# Designing a minibinder against a bacterial Tat pathway signal sequence domain protein

Target sequence: MAQDKPAAESAPKEAIDIELNKLEPGNNGCRAFMVMHNGTARTYSNLQLDLVVFDPKGIIVDQLAVDMAPLSAGKTMVKVFEIAGHDCGNFGRVLLNDVLTCKAGDAAVEHCIDLLVPTSRAPIGFIK

Starting minibinder sequence: SIVVQRDELSPDEPKVSIFIRRREVENMSEEEKKELIRRILKEYFGFSDEEAEEIVRELEAEGAFAPEALTKEGLFINFLRKKR

All structures and binding outcomes here came from computational predictions of the interface, not from measurements.

## Design 1: K15E/R39E/N78D

K15E/R39E/N78D was predicted to be highly detrimental to binding, and the complex could not be modelled reliably. Binder Lys15 had formed a salt bridge with target Asp67 and a hydrogen bond to the backbone of target Ala69, whereas binder Arg39 and Asn78 had no stable contacts. Glutamate beside Asp67 may have been repulsive, although all three substitutions added negative charge.

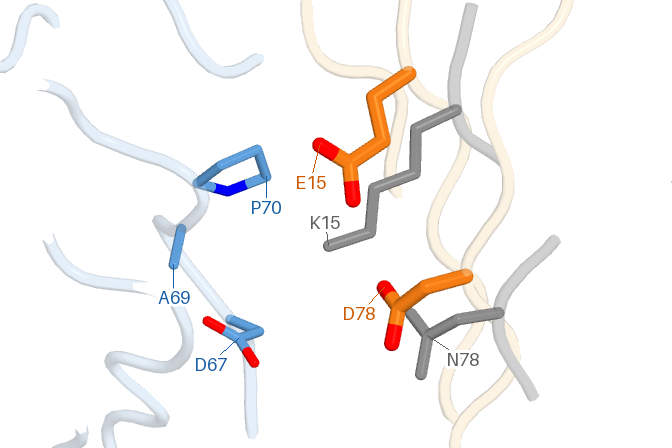
K15E and N78D with target Asp67, Ala69 and Pro70, showing old side chains in gray, new ones in orange and target residues in blue. Dashes in these pictures mark polar contacts in a single prediction; the text goes by what most predictions agree on, which may be fewer bonds.

## Design 2: K15Q/E24D

With K15Q/E24D introduced, predicted binding weakened, and the binder's placement was uncertain. Glutamine can donate hydrogen bonds but cannot pair charges with target Asp67. Binder Glu24 lay in a loop without lasting contacts, and neither substitution could be blamed individually.

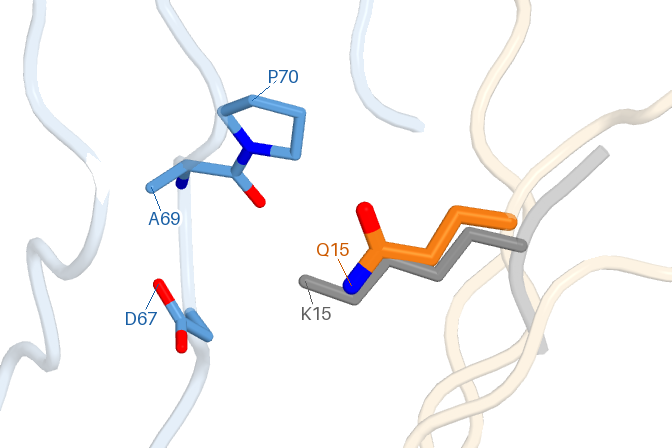
K15Q with target Asp67, Ala69 and Pro70.

## Design 3: V4R/K15I

The prediction placed V4R/K15I far below the parent sequence, with no dependable binding mode. Binder Val4, in the first strand, had packed against target Glu82 and shared a backbone hydrogen bond with it. Arginine may have disturbed that pairing, while isoleucine at binder position 15 offered no polar group.

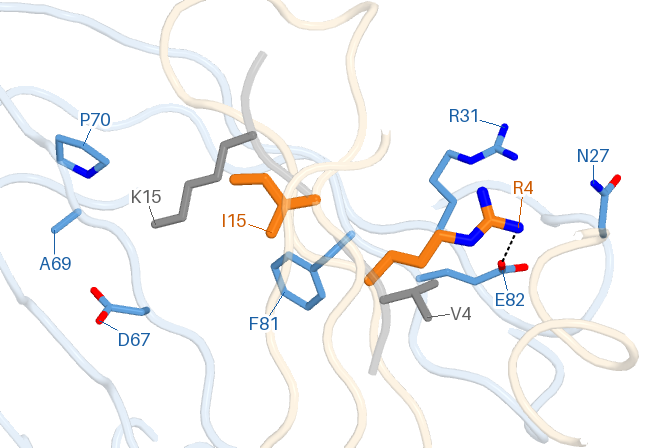
V4R and K15I with target residues including Asp67, Ala69 and Glu82.

## Design 4: F47Y/E73R

F47Y/E73R strengthened predicted binding and became the parent sequence. Binder loop residue Glu73 had rested against target Leu100; arginine kept that contact and added a salt bridge to target Asp50. Since binder position 47 made no persistent contact either way, the new charge pair was the likelier explanation, though it was not tested alone.

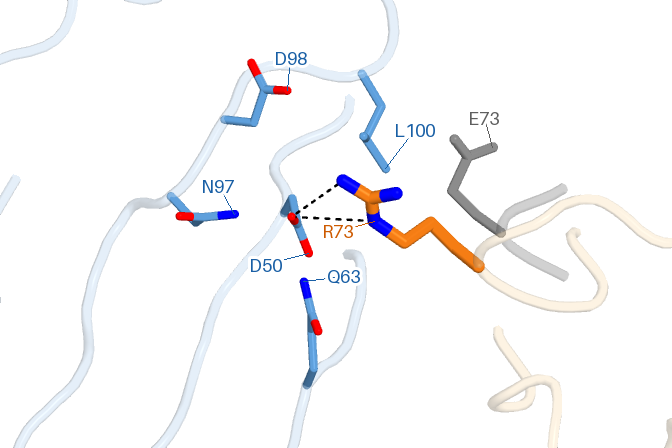
E73R with target residues including Asp50 and Leu100.

## Design 5: F19M/E43Q

F19M/E43Q was computed to be very unfavorable for binding and gave no trustworthy complex. Binder Phe19, in the second strand, had lain against target Leu64 and Ala65, while binder Glu43 only grazed target Asn27. Flexible methionine may have covered that nonpolar patch less well than a flat ring.

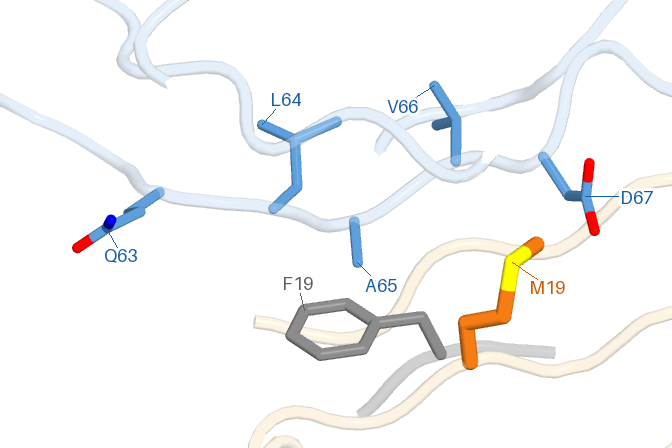
F19M with target residues Gln63 through Asp67.

## Design 6: S1H/D7F

The S1H/D7F variant was expected to bind much more weakly than the parent sequence, and its position was unresolved. Binder Ser1 had hydrogen-bonded to target Asp62, and binder Asp7 had paired with target Lys79. Both small polar side chains became rings, and phenylalanine could not replace the salt bridge.

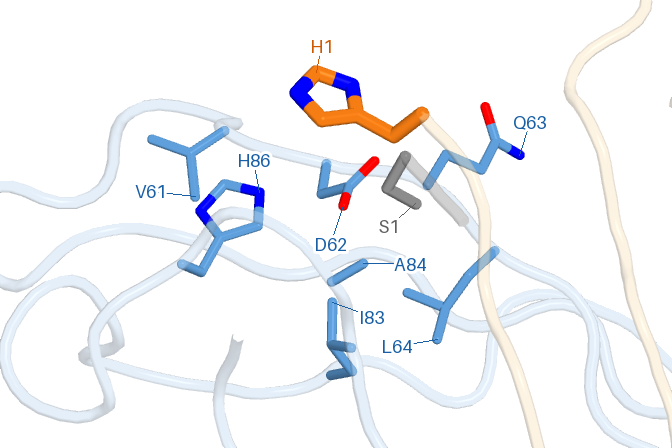
S1H with target residues including Asp62, Ala84 and His86.

## Design 7: L9F/F19W/Y44L

For predicted binding, L9F/F19W/Y44L was roughly neutral, and the parent sequence stayed. Binder Leu9 had touched target Val78 in the parent model; phenylalanine also reached Phe33 and Val80. Binder Trp19 still covered target Leu64 and Ala65, and binder Glu8 gained contacts with target Arg31 and Val80. In the first helix, however, binder Leu44 kept only target Asn28, where tyrosine had also met Asn27 and Glu82. Gains and losses may have cancelled.

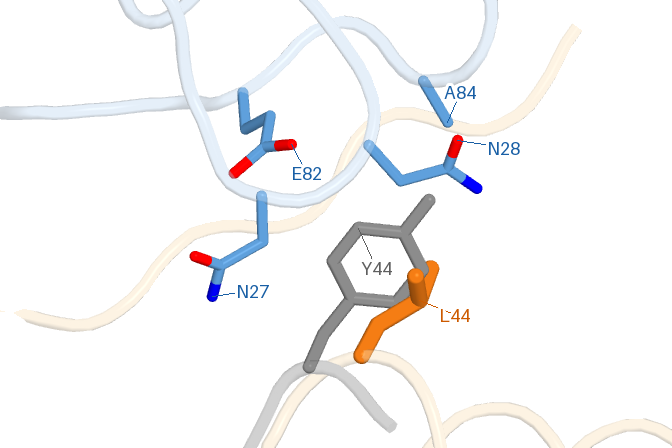
Y44L with target Asn27, Asn28, Glu82 and Ala84.

## Design 8: K72P

Introducing K72P improved predicted binding, and it was carried forward. Neither side chain engaged the target consistently, although binder Tyr44 gained packing against target Ala84. Proline restricts the backbone, so it may have steadied the loop carrying binder Arg73.

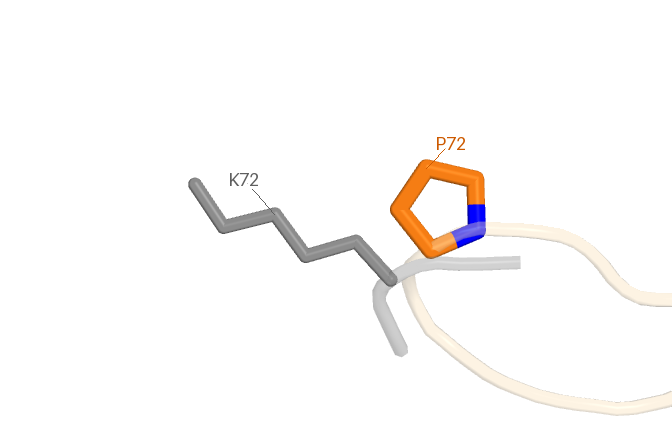
K72P, with no target residue close enough to be drawn.

## Design 9: K15E/Y44F

K15E/Y44F fell far below the parent sequence in predicted binding. Binder Glu15 lost lysine's bonds to target Asp67 and Ala69. Binder Phe44 still packed against target Asn28, Glu82 and Ala84, but lost Asn27 and the hydrogen bond to the Asn28 backbone, consistent with its missing hydroxyl. Binder Glu43 also lost a backbone hydrogen bond to target Asn27. Either site could have contributed.

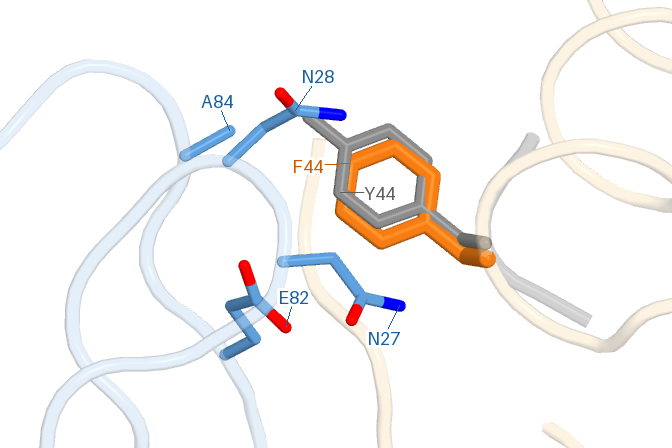
Y44F with target Asn27, Asn28, Glu82 and Ala84.

## Design 10: Q5M/K82R

Q5M/K82R weakened predicted binding. Binder Gln5 had packed against target Phe81 and hydrogen-bonded to the backbone of target Asp67. Methionine traded that bond for wider packing, including target Val66 and Met68, while binder position 82 remained unengaged. Binder Arg6 gained a backbone bond with target Val80, but binder Val4 and Tyr44 both lost contacts.

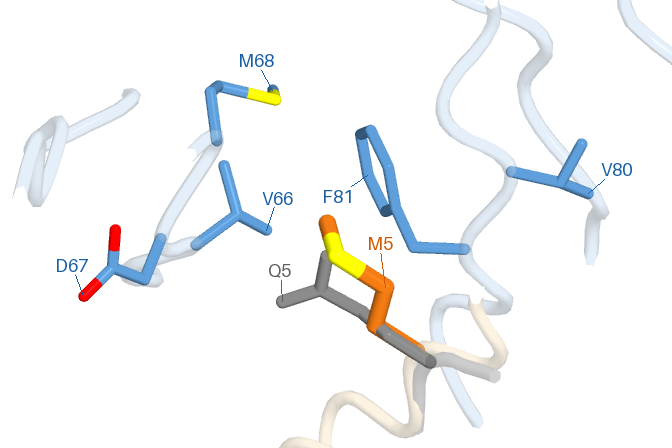
Q5M with target Val66, Asp67, Met68, Val80 and Phe81.

## Design 11: Q5M/S17H

Q5M/S17H was strongly unfavorable for modelled binding. Binder Met5 lay against target Val80 and Phe81, without glutamine's hydrogen bond. Binder Ser17 had made no regular contact, and histidine only brushed target Asp67 and Ala69. Binder Lys15 lost its salt bridge to Asp67, perhaps crowded by the ring, and binder Tyr44 slipped off target Asn27.

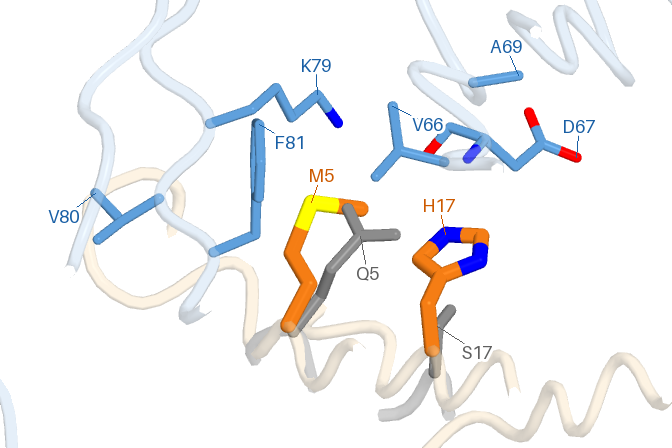
Q5M and S17H with target residues including Asp67, Ala69 and Phe81.

## Design 12: Q5M/K15Q/S17H

The Q5M/K15Q/S17H variant was expected to bind far more weakly than the parent sequence. Binder Met5 packed broadly around target Phe81, Gln15 rested on target Pro70, and His17 again scarcely reached the target. The bonds from binder Gln5 and Lys15 to target Asp67 and Ala69 thus went unreplaced, a plausible cost, and binder Tyr44 left target Ala84.

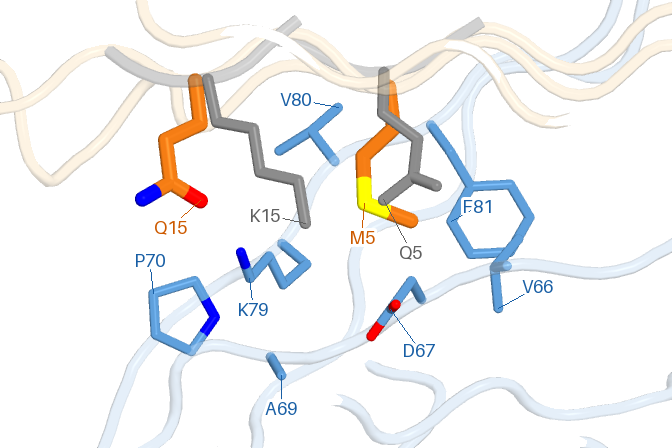
Q5M and K15Q with target residues including Asp67, Pro70 and Phe81.

## Design 13: Q5M

On its own, Q5M was detrimental to predicted binding. Methionine contacted target Val66 and Phe81, while binder Tyr44 lost its hydrogen bond to target Asn28 and its packing against Ala84. In this background, the added nonpolar contact apparently did not repay those losses and that of glutamine's bond to the target Asp67 backbone.

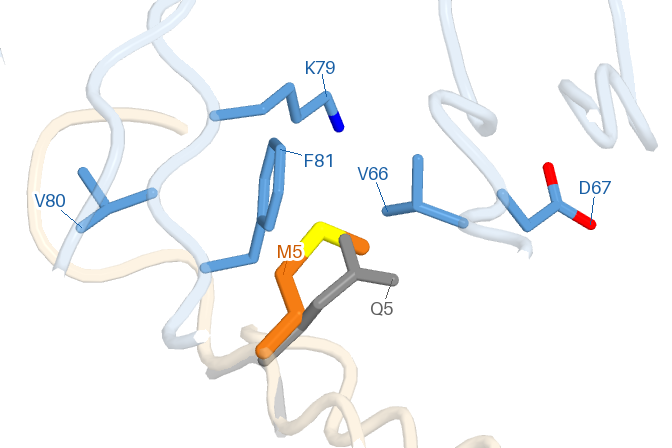
Q5M with target Val66, Asp67, Lys79, Val80 and Phe81.

## Design 14: R6H

With R6H introduced, predicted binding dropped sharply. Binder Arg6 had only skimmed target Val80, and histidine gained a backbone hydrogen bond there. However, binder Glu43 and Tyr44 lost contacts with target Asn27 and Asn28, suggesting that closer strand pairing came at the expense of the helix.

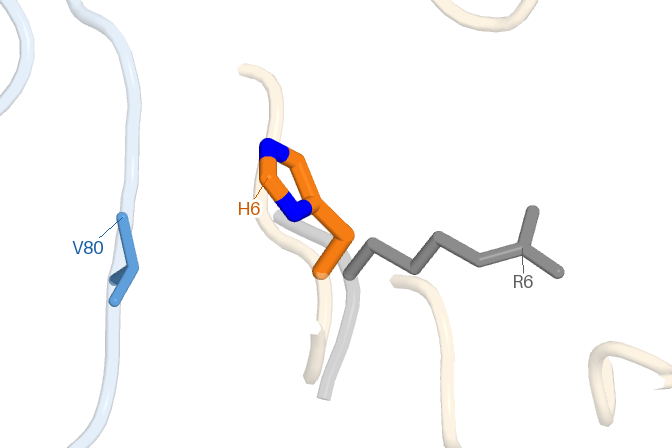
R6H with target Val80.

## Design 15: P14Y/K15Q

The prediction placed P14Y/K15Q above the parent sequence, and both substitutions were kept. The contacts did not explain this: binder position 14 was unengaged before and after, Gln15 gave up lysine's bonds to target Asp67 and Ala69, and Tyr44 lost target Ala84. Removing proline may have regularized the binder's second strand. Evidently the Lys15 salt bridge was dispensable in this setting.

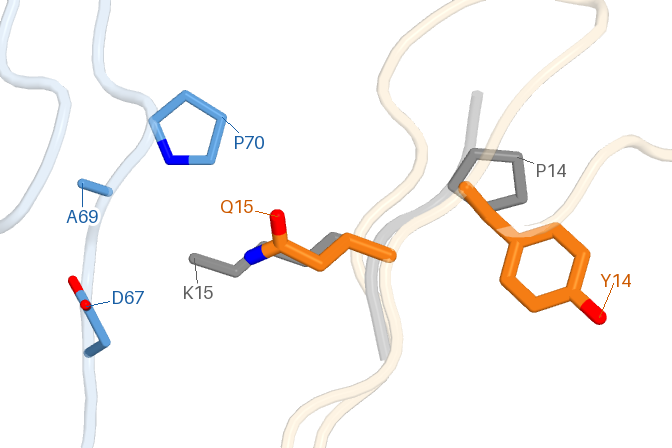
P14Y and K15Q with target Asp67, Ala69 and Pro70.

## Design 16: V4I/D7Q/F19Y

V4I/D7Q/F19Y reduced predicted binding. Binder Ile4 and Tyr19 preserved their predecessors' contacts. Binder Gln7 hydrogen-bonded to target Lys79 and the Ala69 backbone, but lacked aspartate's salt bridge, and binder Tyr44 lost target Asn27. The missing charge pair was a reasonable suspect, though it was not isolated.

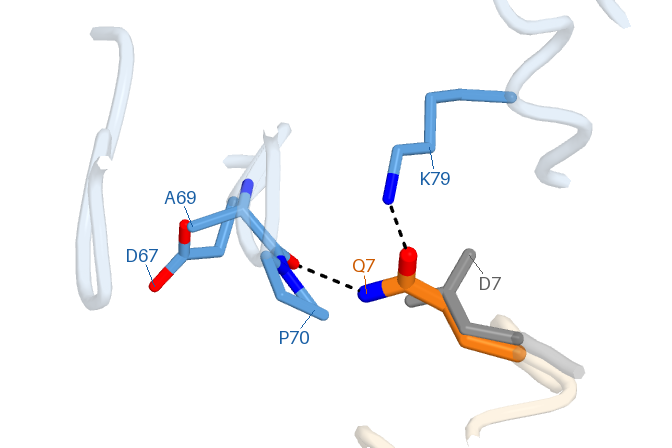
D7Q with target Asp67, Ala69, Pro70 and Lys79.

## Design 17: V4I/L9V/R73Y

V4I/L9V/R73Y was computed to be very unfavorable for binding. Binder Ile4 again maintained the pairing with target Glu82, but the shorter Val9 no longer reached target Pro70. Binder Tyr73 kept target Leu100 while losing arginine's salt bridge to Asp50, which fitted the idea that positive charge mattered there.

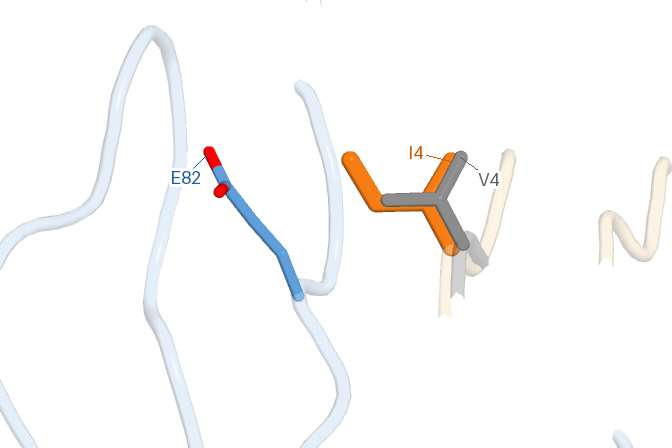
V4I with target Glu82.

## Design 18: Q5M/S17H/E62K

The Q5M/S17H/E62K variant was expected to bind more tightly than the parent sequence, and it was adopted. Binder Met5 kept target Phe81 without glutamine's hydrogen bond, and binder Val3 gained target Val66. Unlike serine, binder His17 packed against target Asp67 and hydrogen-bonded to the Ala69 backbone, the bond once supplied by Lys15. Binder position 62, in the second helix, had no stable contact either way. This sequence differed from design 12 only by P14Y and E62K, so one or both presumably helped histidine settle.

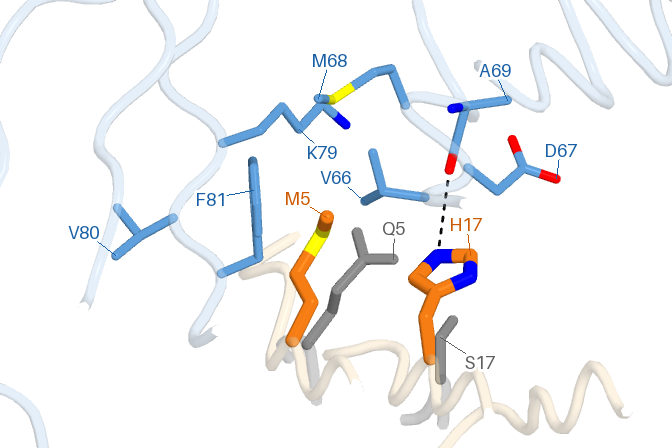
Q5M and S17H with target residues including Val66, Asp67, Ala69 and Phe81.

## The final design

Design 18 was the best overall, with a confidently modelled interface and much stronger predicted binding than the start. It carried Q5M/P14Y/K15Q/S17H/F47Y/E62K/K72P/E73R.

Final sequence: SIVVMRDELSPDEYQVHIFIRRREVENMSEEEKKELIRRILKEYFGYSDEEAEEIVRELEAKGAFAPEALTPRGLFINFLRKKR

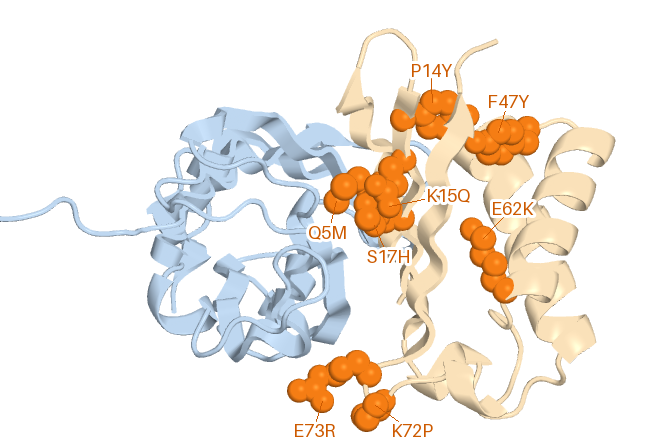
The whole final complex, with the target in pale blue, the binder in pale orange and side chains that differ from the start as orange spheres.

## What this target wants from a binder

The predictions favored a binder strand whose Ile2 and Val4 paired through the backbone with target Ala84 and Glu82, with nonpolar Val3 covering target Leu64, Val66 and Phe81. Rings suited binder position 19 over target Leu64 and Ala65, position 44 against target Asn27, Asn28, Glu82 and Ala84, and position 76 over target Gln48 and Ala65. Binder position 9 appeared to need at least leucine's reach.

Around this packing, the favored models matched charges: binder Asp7 with target Lys79, Arg21 with target Asp62, and Arg73 with target Asp50, with proline preceding Arg73. Binder Ser1 also hydrogen-bonded to target Asp62. Near target Asp67 and Ala69, either Lys15 or a well-seated His17 could serve as a polar partner, but Gln15, Met5 and His17 appeared in improved designs only alongside Tyr14.

The predictions disfavored histidine at binder position 6 and, within combined substitutions, glutamate or isoleucine at 15, methionine at 19, and loss of charge at 7 or 73. Extra local contacts were often a poor trade when the binder's first helix lost its hold on target Asn27 and Asn28.